An arginine projects from a helix of the target, a DNA stabilization protein from Xanthomonadaceae, and in the starting model both CDR1 and CDR3 of the nanobody binder reached toward it.

Target: MTTVAQIVARSLRLLRVVDSNEAPEAEDFETARIALNGMMRRWEANGLALGWQPVETLAETLPAPAEAEQAIAYNLALILRPEYGANLEPDVVQTANEGLAELRRDMLVANPLVLRQRLPGCGRYNIYTDEYEG

Starting nanobody, numbered sequentially rather than by an antibody scheme: QVQLVESGGGLVQAGGSLRLSCAASGSIRSLDFLGWYRQAPGKQRELVAAIFGKNATLYADSVKGRFTISRDNAKNTVYLQMNSLKPGDTAVYYCNLDKQEGGREVEYWGQGTQVTVSS

Co-folded model of the target and the binder:
């Protein structure tokens, strides 16, 4: 069981930002938490529905499957890289990209297109009328 | 491979204090994540406190102001000072080390130490 704090720590470690003159501070963790929520929201908007719920604290459990943890940590490091002026090793970049690609493939296999013969299920609720269609 | 050994648990009355220690068999680096977790019967393990780097600490809301995490780099040891203990703090407390070894992220857990707070 992995916490948000652990995932953030792994991302910050990948950036090597903590080897600078200053130790990491609580602000680095908070910045990373905000970026994490943004990254995961973007992933869901692009069709990668991992069941993400925005995380409000570092102490809570990461609301993602265990198989997604590495992809999340590595891609978070990519997102944070410009803010810290860091150069990531090519292996880190490759692992981040491959991890995300693997999650997308697993999503397509686990969640095939739902063929609807009549009324769609939970995913077709009309939010404007607050009713199911049909 | 690192081994983690917790100590300092025991039985204490509500309002009392305990100090937990977690000794690591290997070096603890500034980039290593060190956490204290606890698990009460019938509940999921939860993060209580963590320290990363020199002074980046965090605490669960339920223990803020009562618990303090610290580290002694010379002894490769992390501590959890627990004050104003409540019966709800009763749990097995686990030490966690999350680090990079050989370019891989690895984590280690201790076997835990029981803390029991009587009313």
């Amino acid at each position: 069981m992995t916490t948000v704090a652990q995932i953030v720590a792994r991302s910050l470690r990948l950036l090597r930002v903590v080897d600078s003159n200053e130790a990491p501070e609580a602000e680095d963790f908070e910045t990373a938490r905000i970026a994490l929520n943004g990254m995961m929201r973007r992933w869901e908007a692009n069709g990668l529905a991992l069941g993400w719920q925005p995380v409000e604290t570092l102490a809570e459990t990461l609301p993602a499957p265990a198989e997604a943890e590495q992809a999340i940590a590595y891609n978070l490091a990519l997102i944070l890289r410009p803010e810290y002026g860091a150069n990531l090793e090519p292996d880190v970049v490759q692992t981040a990209n491959e991890g995300l690609a693997e999650l997308r493939r697993d999503m397509l296999v686990a969640n095939p297109l739902v063929l609807r013969q009549r009324l769609p299920g939970c995913g077709r609720y009309n939010i404007y009328t607050d009713e199911y269609e049909g | 491979q690192v081994q983690l050994v917790e100590s300092g648990g025991g039985l204490v009355q509500a309002g009392g204090s305990l100090r937990l220690s977690c000794a690591a068999s290997g070096s603890i680096r500034s980039l290593d994540f060190l956490g204290w977790y606890r698990q009460a019967p019938g509940k999921q393990r939860e993060l209580v406190a963590a320290i990363f780097g020199k002074n980046a600490t965090l605490y669960a809301d339920s223990v803020k102001g009562r618990f303090t995490i610290s580290r002694d780099n010379a002894k490769n040891t992390v501590y959890l000072q627990m004050n104003s203990l409540k019966p709800g703090d009763t749990a097995v407390y686990y030490c966690n080390l999350d680090k990079q070894e050989g370019g891989r992220e690895v984590e280690y857990w201790g076997q835990g130490t029981q803390v029991t707070v009587s009313s």

All structures and outcomes here came from computed predictions of the interface, with nothing measured.

The first candidate carried F52→W/Q100→N. Binder F52, in CDR2, lay against target A9, L12, P24 and F29, while Q100 in CDR3 grazed target R13. The pair was predicted to bind far worse. N100 still grazed R13, but W52 kept only F29, suggesting that the indole was too large for this hydrophobic patch.

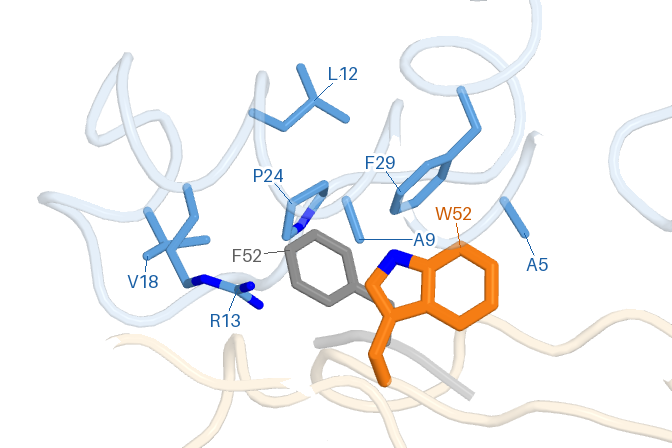
F52→W near target A9, L12, P24 and F29, with the old side chain gray, the new one orange and target residues blue. In every panel, a dashed line is a polar contact in that particular model; a bond that most other predictions lack is treated as absent in the text.

D98→V/K99→Q changed CDR3. Binder D98 formed salt bridges with target R10 and R13, a hydrogen bond to Q6 and a backbone hydrogen bond to R13, which binder K99 hardly reached. Predicted binding was much worse. Neither new residue could be placed reliably, perhaps because valine offered the arginines no countercharge.

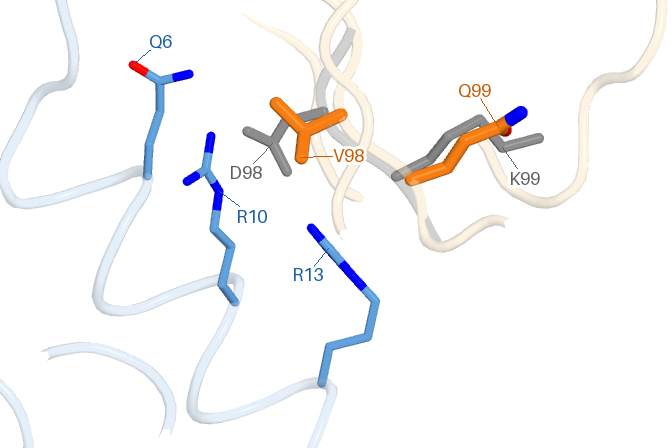
D98→V/K99→Q laid onto the parent's pose, with target Q6, R10 and R13.

L58→S replaced a CDR2 leucine that touched target A5 and the target's own L58. This candidate was predicted to bind far worse than the parent sequence. Serine kept the leucine contact but lost A5, and probably buried too little nonpolar surface.

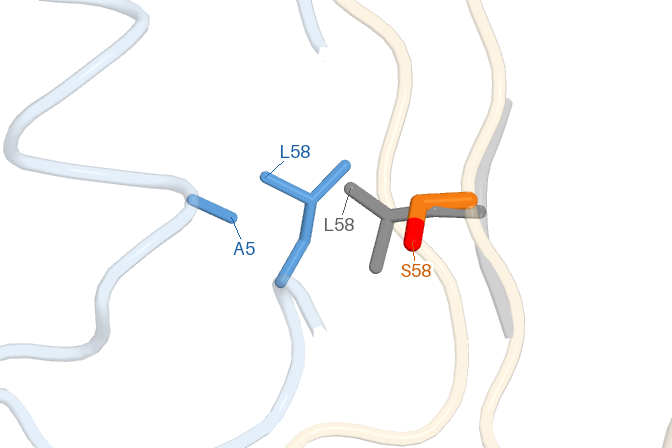
Binder L58→S beside target A5 and L58.

N96→Y/D98→T altered a CDR3 asparagine that brushed target Q6, along with the aspartate bridging target R10 and R13. The prediction was for much worse binding, with no dependable pose. Either the lost charge or the bulky tyrosine could have been responsible.

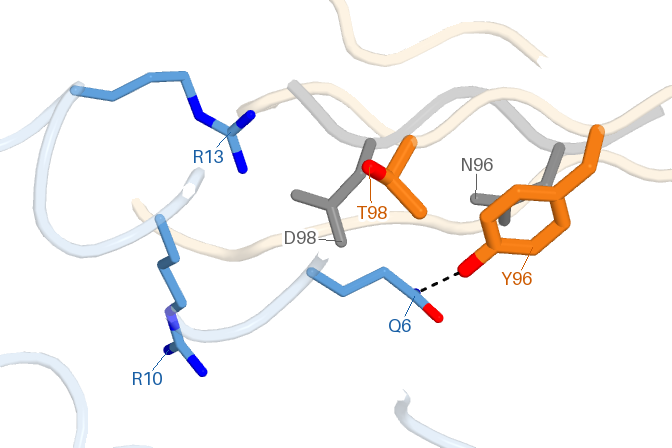
N96→Y/D98→T with target Q6, R10 and R13.

In CDR2, F52→Y/L58→K changed both the ring on the target's A9, L12, P24 and F29 patch and the leucine against target A5 and L58. The nanobody was predicted to bind far worse. Its placement was uncertain, though a hydroxyl and a charge would plausibly be costly on such a nonpolar surface.

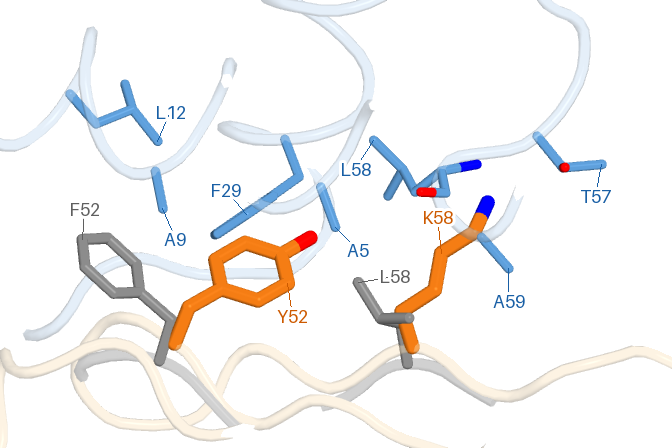
F52→Y/L58→K laid onto the parent's pose, with target A5, A9, L12, F29 and L58.

F52→Y was then tried alone on that patch. Modelled binding was again far worse, so this mutation needed no help from the lysine. Y52 held target P24 and F29 but lost A9 and L12. Binder A56 also left target F29, and binder D98 lost its hydrogen bond to target Q6. The patch apparently had little room for a hydroxyl.

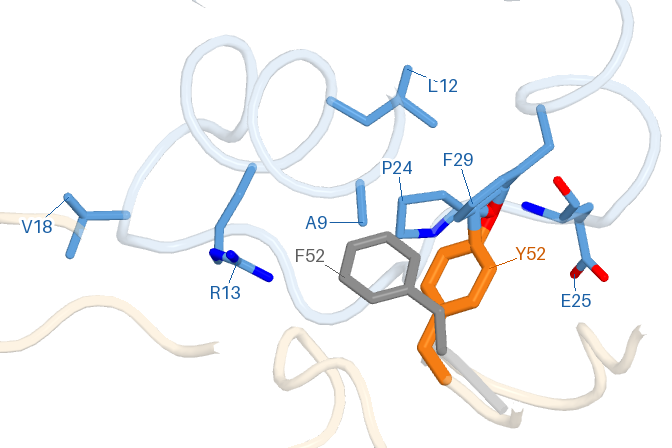
F52→Y among target A9, L12, P24 and F29.

G53→K put a long side chain on a CDR2 glycine that skimmed target A23 and P24. It was predicted to bind much worse. K53 lay against target V18 and P24, contacts that did not explain the loss; the loop may have depended on glycine's backbone freedom.

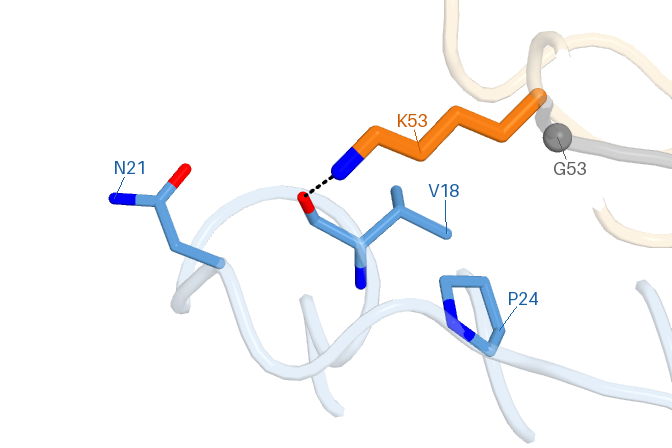
G53→K with target V18, N21 and P24.

Next came L31→H/D98→I. Binder L31, in CDR1, touched target R13 and D19 and made a backbone hydrogen bond to R13, while binder D98 paired with both arginines. Far worse binding was predicted, and no trustworthy pose emerged. That fitted a need for the aspartate, leaving the histidine's share unknown.

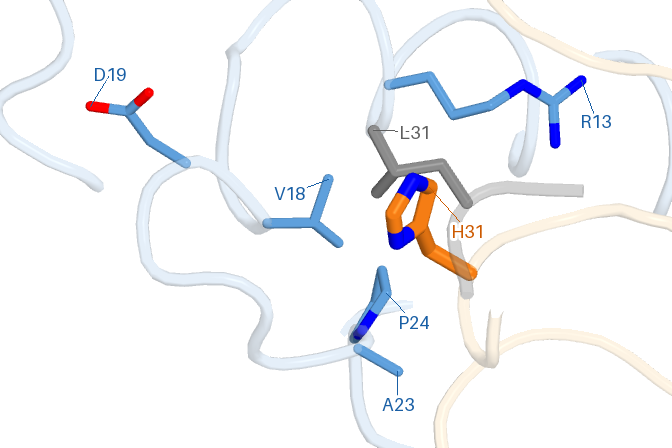
L31→H near target R13, V18 and D19.

D98→N/E107→D changed two CDR3 acids that hydrogen bonded to target Q6, the first also bridging the arginines. This candidate too was predicted to bind far worse and could not be positioned with confidence. Asparagine preserves aspartate's shape, which pointed toward charge, although shortening residue 107 may also have mattered.

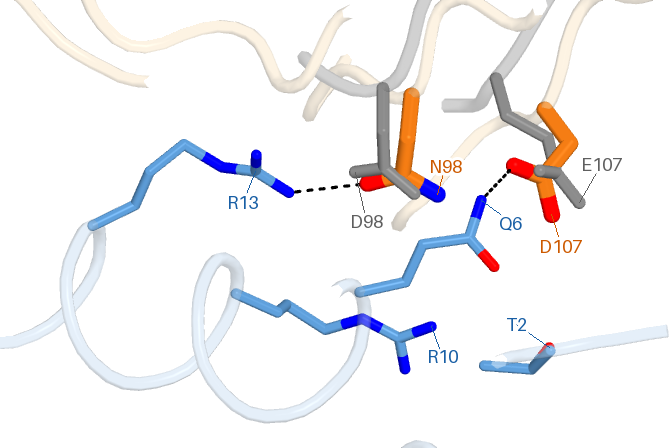
D98→N/E107→D with target Q6, R10 and R13.

F33→L/E105→F was likewise made on the starting sequence. Binder F33, in CDR1, covered target A5, Q6 and A9, and E105, in CDR3, touched target R10 and formed a salt bridge with R13. The candidate was predicted to bind better and became the parent sequence. F105 gave up the salt bridge but spread across target R10, L14, A73 and Y74. L33 lost target A5, and framework Y37 of the binder lost its hydrogen bond to target T3. The new aromatic packing probably outweighed these losses, though the two mutations were not separated here.

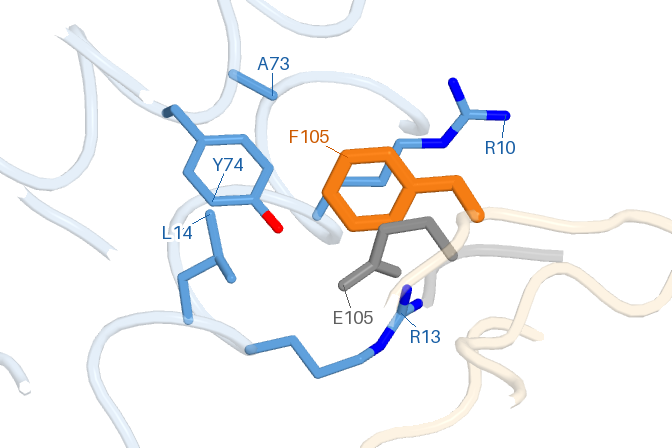
E105→F with target R10, R13, L14, A73 and Y74.

On this background, L33→Y/F52→H replaced the leucine over target Q6 and A9 and the phenylalanine on the hydrophobic patch. Predicted binding became much worse. Y33 reached target A5 and binder Y37 recovered its bond to target T3, but H52 touched target A9, R13 and P24 while losing L12 and F29. The smaller, more polar ring was the likelier cause.

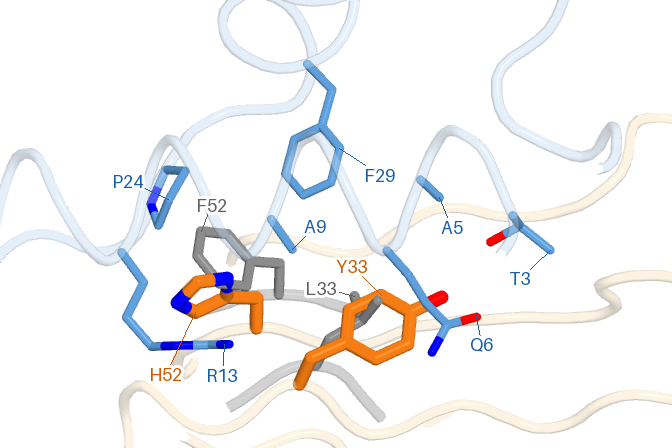
L33→Y/F52→H with target A5, Q6, A9, R13, P24 and F29.

L58→I/K99→R followed. Binder L58 now contacted target A5, F29 and L58, and binder K99 still only brushed target R13. The pair was predicted to bind better, and both mutations were carried forward. I58 kept F29 and L58 but lost A5, while R99 remained marginal. Elsewhere, binder R45 met target M1, and binder F105 traded target L14 for Q70. The interface may have settled a little differently, but the contacts gave no clear explanation.

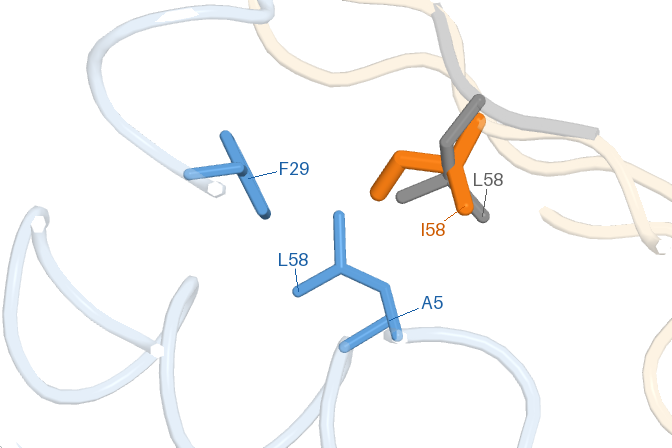
Binder L58→I beside target A5, F29 and L58.

L31→D changed the CDR1 leucine that rested on target R13 and made a backbone hydrogen bond to it. Better binding was predicted, so D31 joined the parent sequence. It retained both interactions and added target V18. Binder S30 gained a hydrogen bond to target D19 and binder F52 also reached V18, while the contact between binder R45 and target M1 disappeared. A carboxylate probably suited the positive surroundings of R13, although no salt bridge appeared.

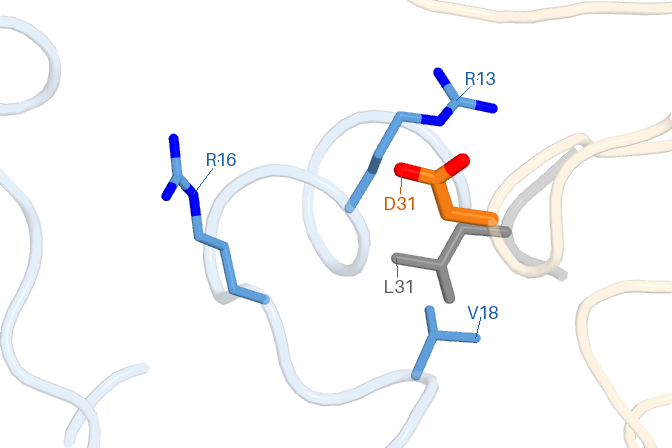
L31→D with target R13, R16 and V18.

L33→F/N55→R restored the original ring where leucine touched target Q6 and A9, and replaced a CDR2 asparagine at the fringe of target P24, E25 and A26. It was predicted to bind about as well as the parent sequence, which was retained. F33 regained target A5, binder Y37 hydrogen bonded to target T3 and Q6, and R55 formed a salt bridge with target E25. An ion pair at the rim may barely have repaid the cost of shedding water.

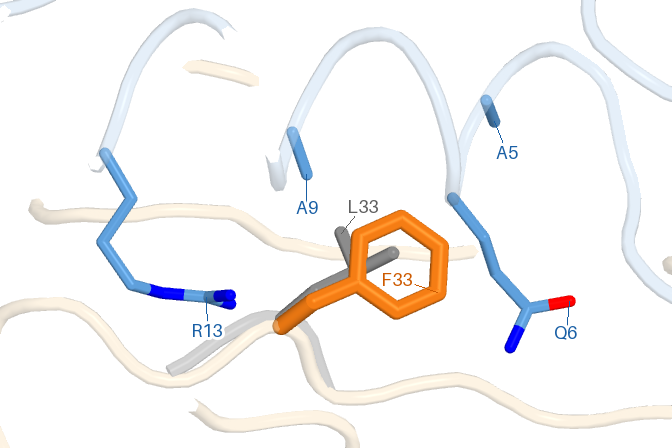
L33→F, from L33→F/N55→R, with target A5, Q6, A9 and R13.

L33→F was also made alone, replacing the same leucine over target Q6 and A9. Predicted binding was essentially unchanged, and the mutation was not kept. The target A5 contact and both hydrogen bonds from binder Y37 returned without evident benefit. This implied that R55 had added little, and that the earlier gain from F33→L/E105→F came mainly from F105, albeit on a different background.

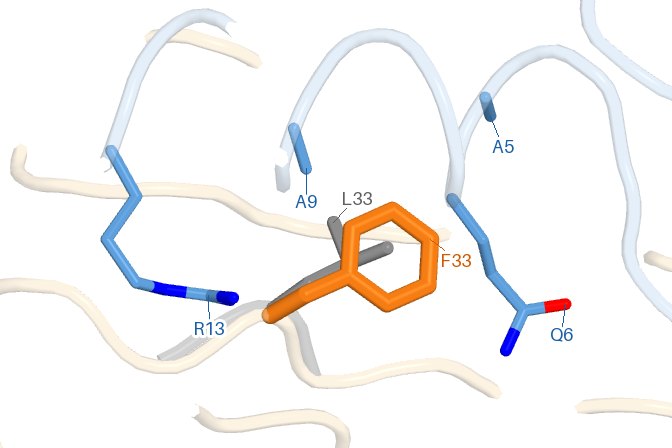
L33→F alone, with target A5, Q6, A9 and R13.

The best design overall carried L31→D/F33→L/L58→I/K99→R/E105→F. It was predicted to bind far better than the starting nanobody, with a confidently modelled interface.

Final sequence: QVQLVESGGGLVQAGGSLRLSCAASGSIRSDDLLGWYRQAPGKQRELVAAIFGKNATIYADSVKGRFTISRDNAKNTVYLQMNSLKPGDTAVYYCNLDRQEGGRFVEYWGQGTQVTVSS

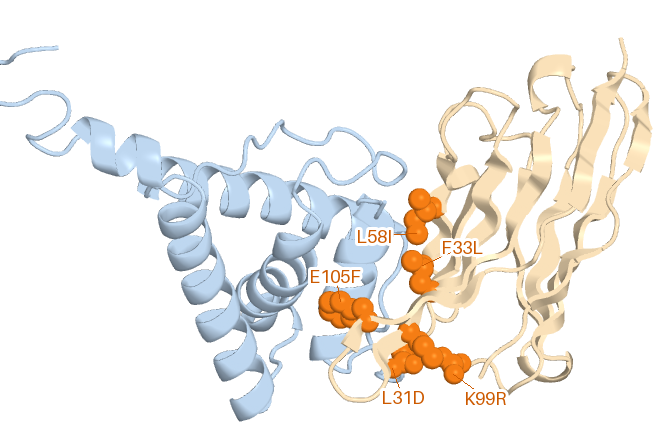
The final complex, with the target pale blue, the binder pale orange and side chains that differ from the start as orange spheres.

The predictions favored a binder that met the target's Q6, R10 and R13 with acidic side chains: D98 bridging both arginines, E107 engaging Q6 and R10, and D31 beside R13. Around these they favored hydrophobic packing, with binder F52 on target A9, L12, V18, P24 and F29, and binder F105 across target R10, Q70, A73 and Y74. Binder position 58 suited an aliphatic side chain against target F29 and L58, with isoleucine doing best in the company of R99, while position 33 accepted leucine or phenylalanine. They disfavored larger or more polar rings at binder position 52, serine at 58, lysine in place of G53, and every combination that removed D98.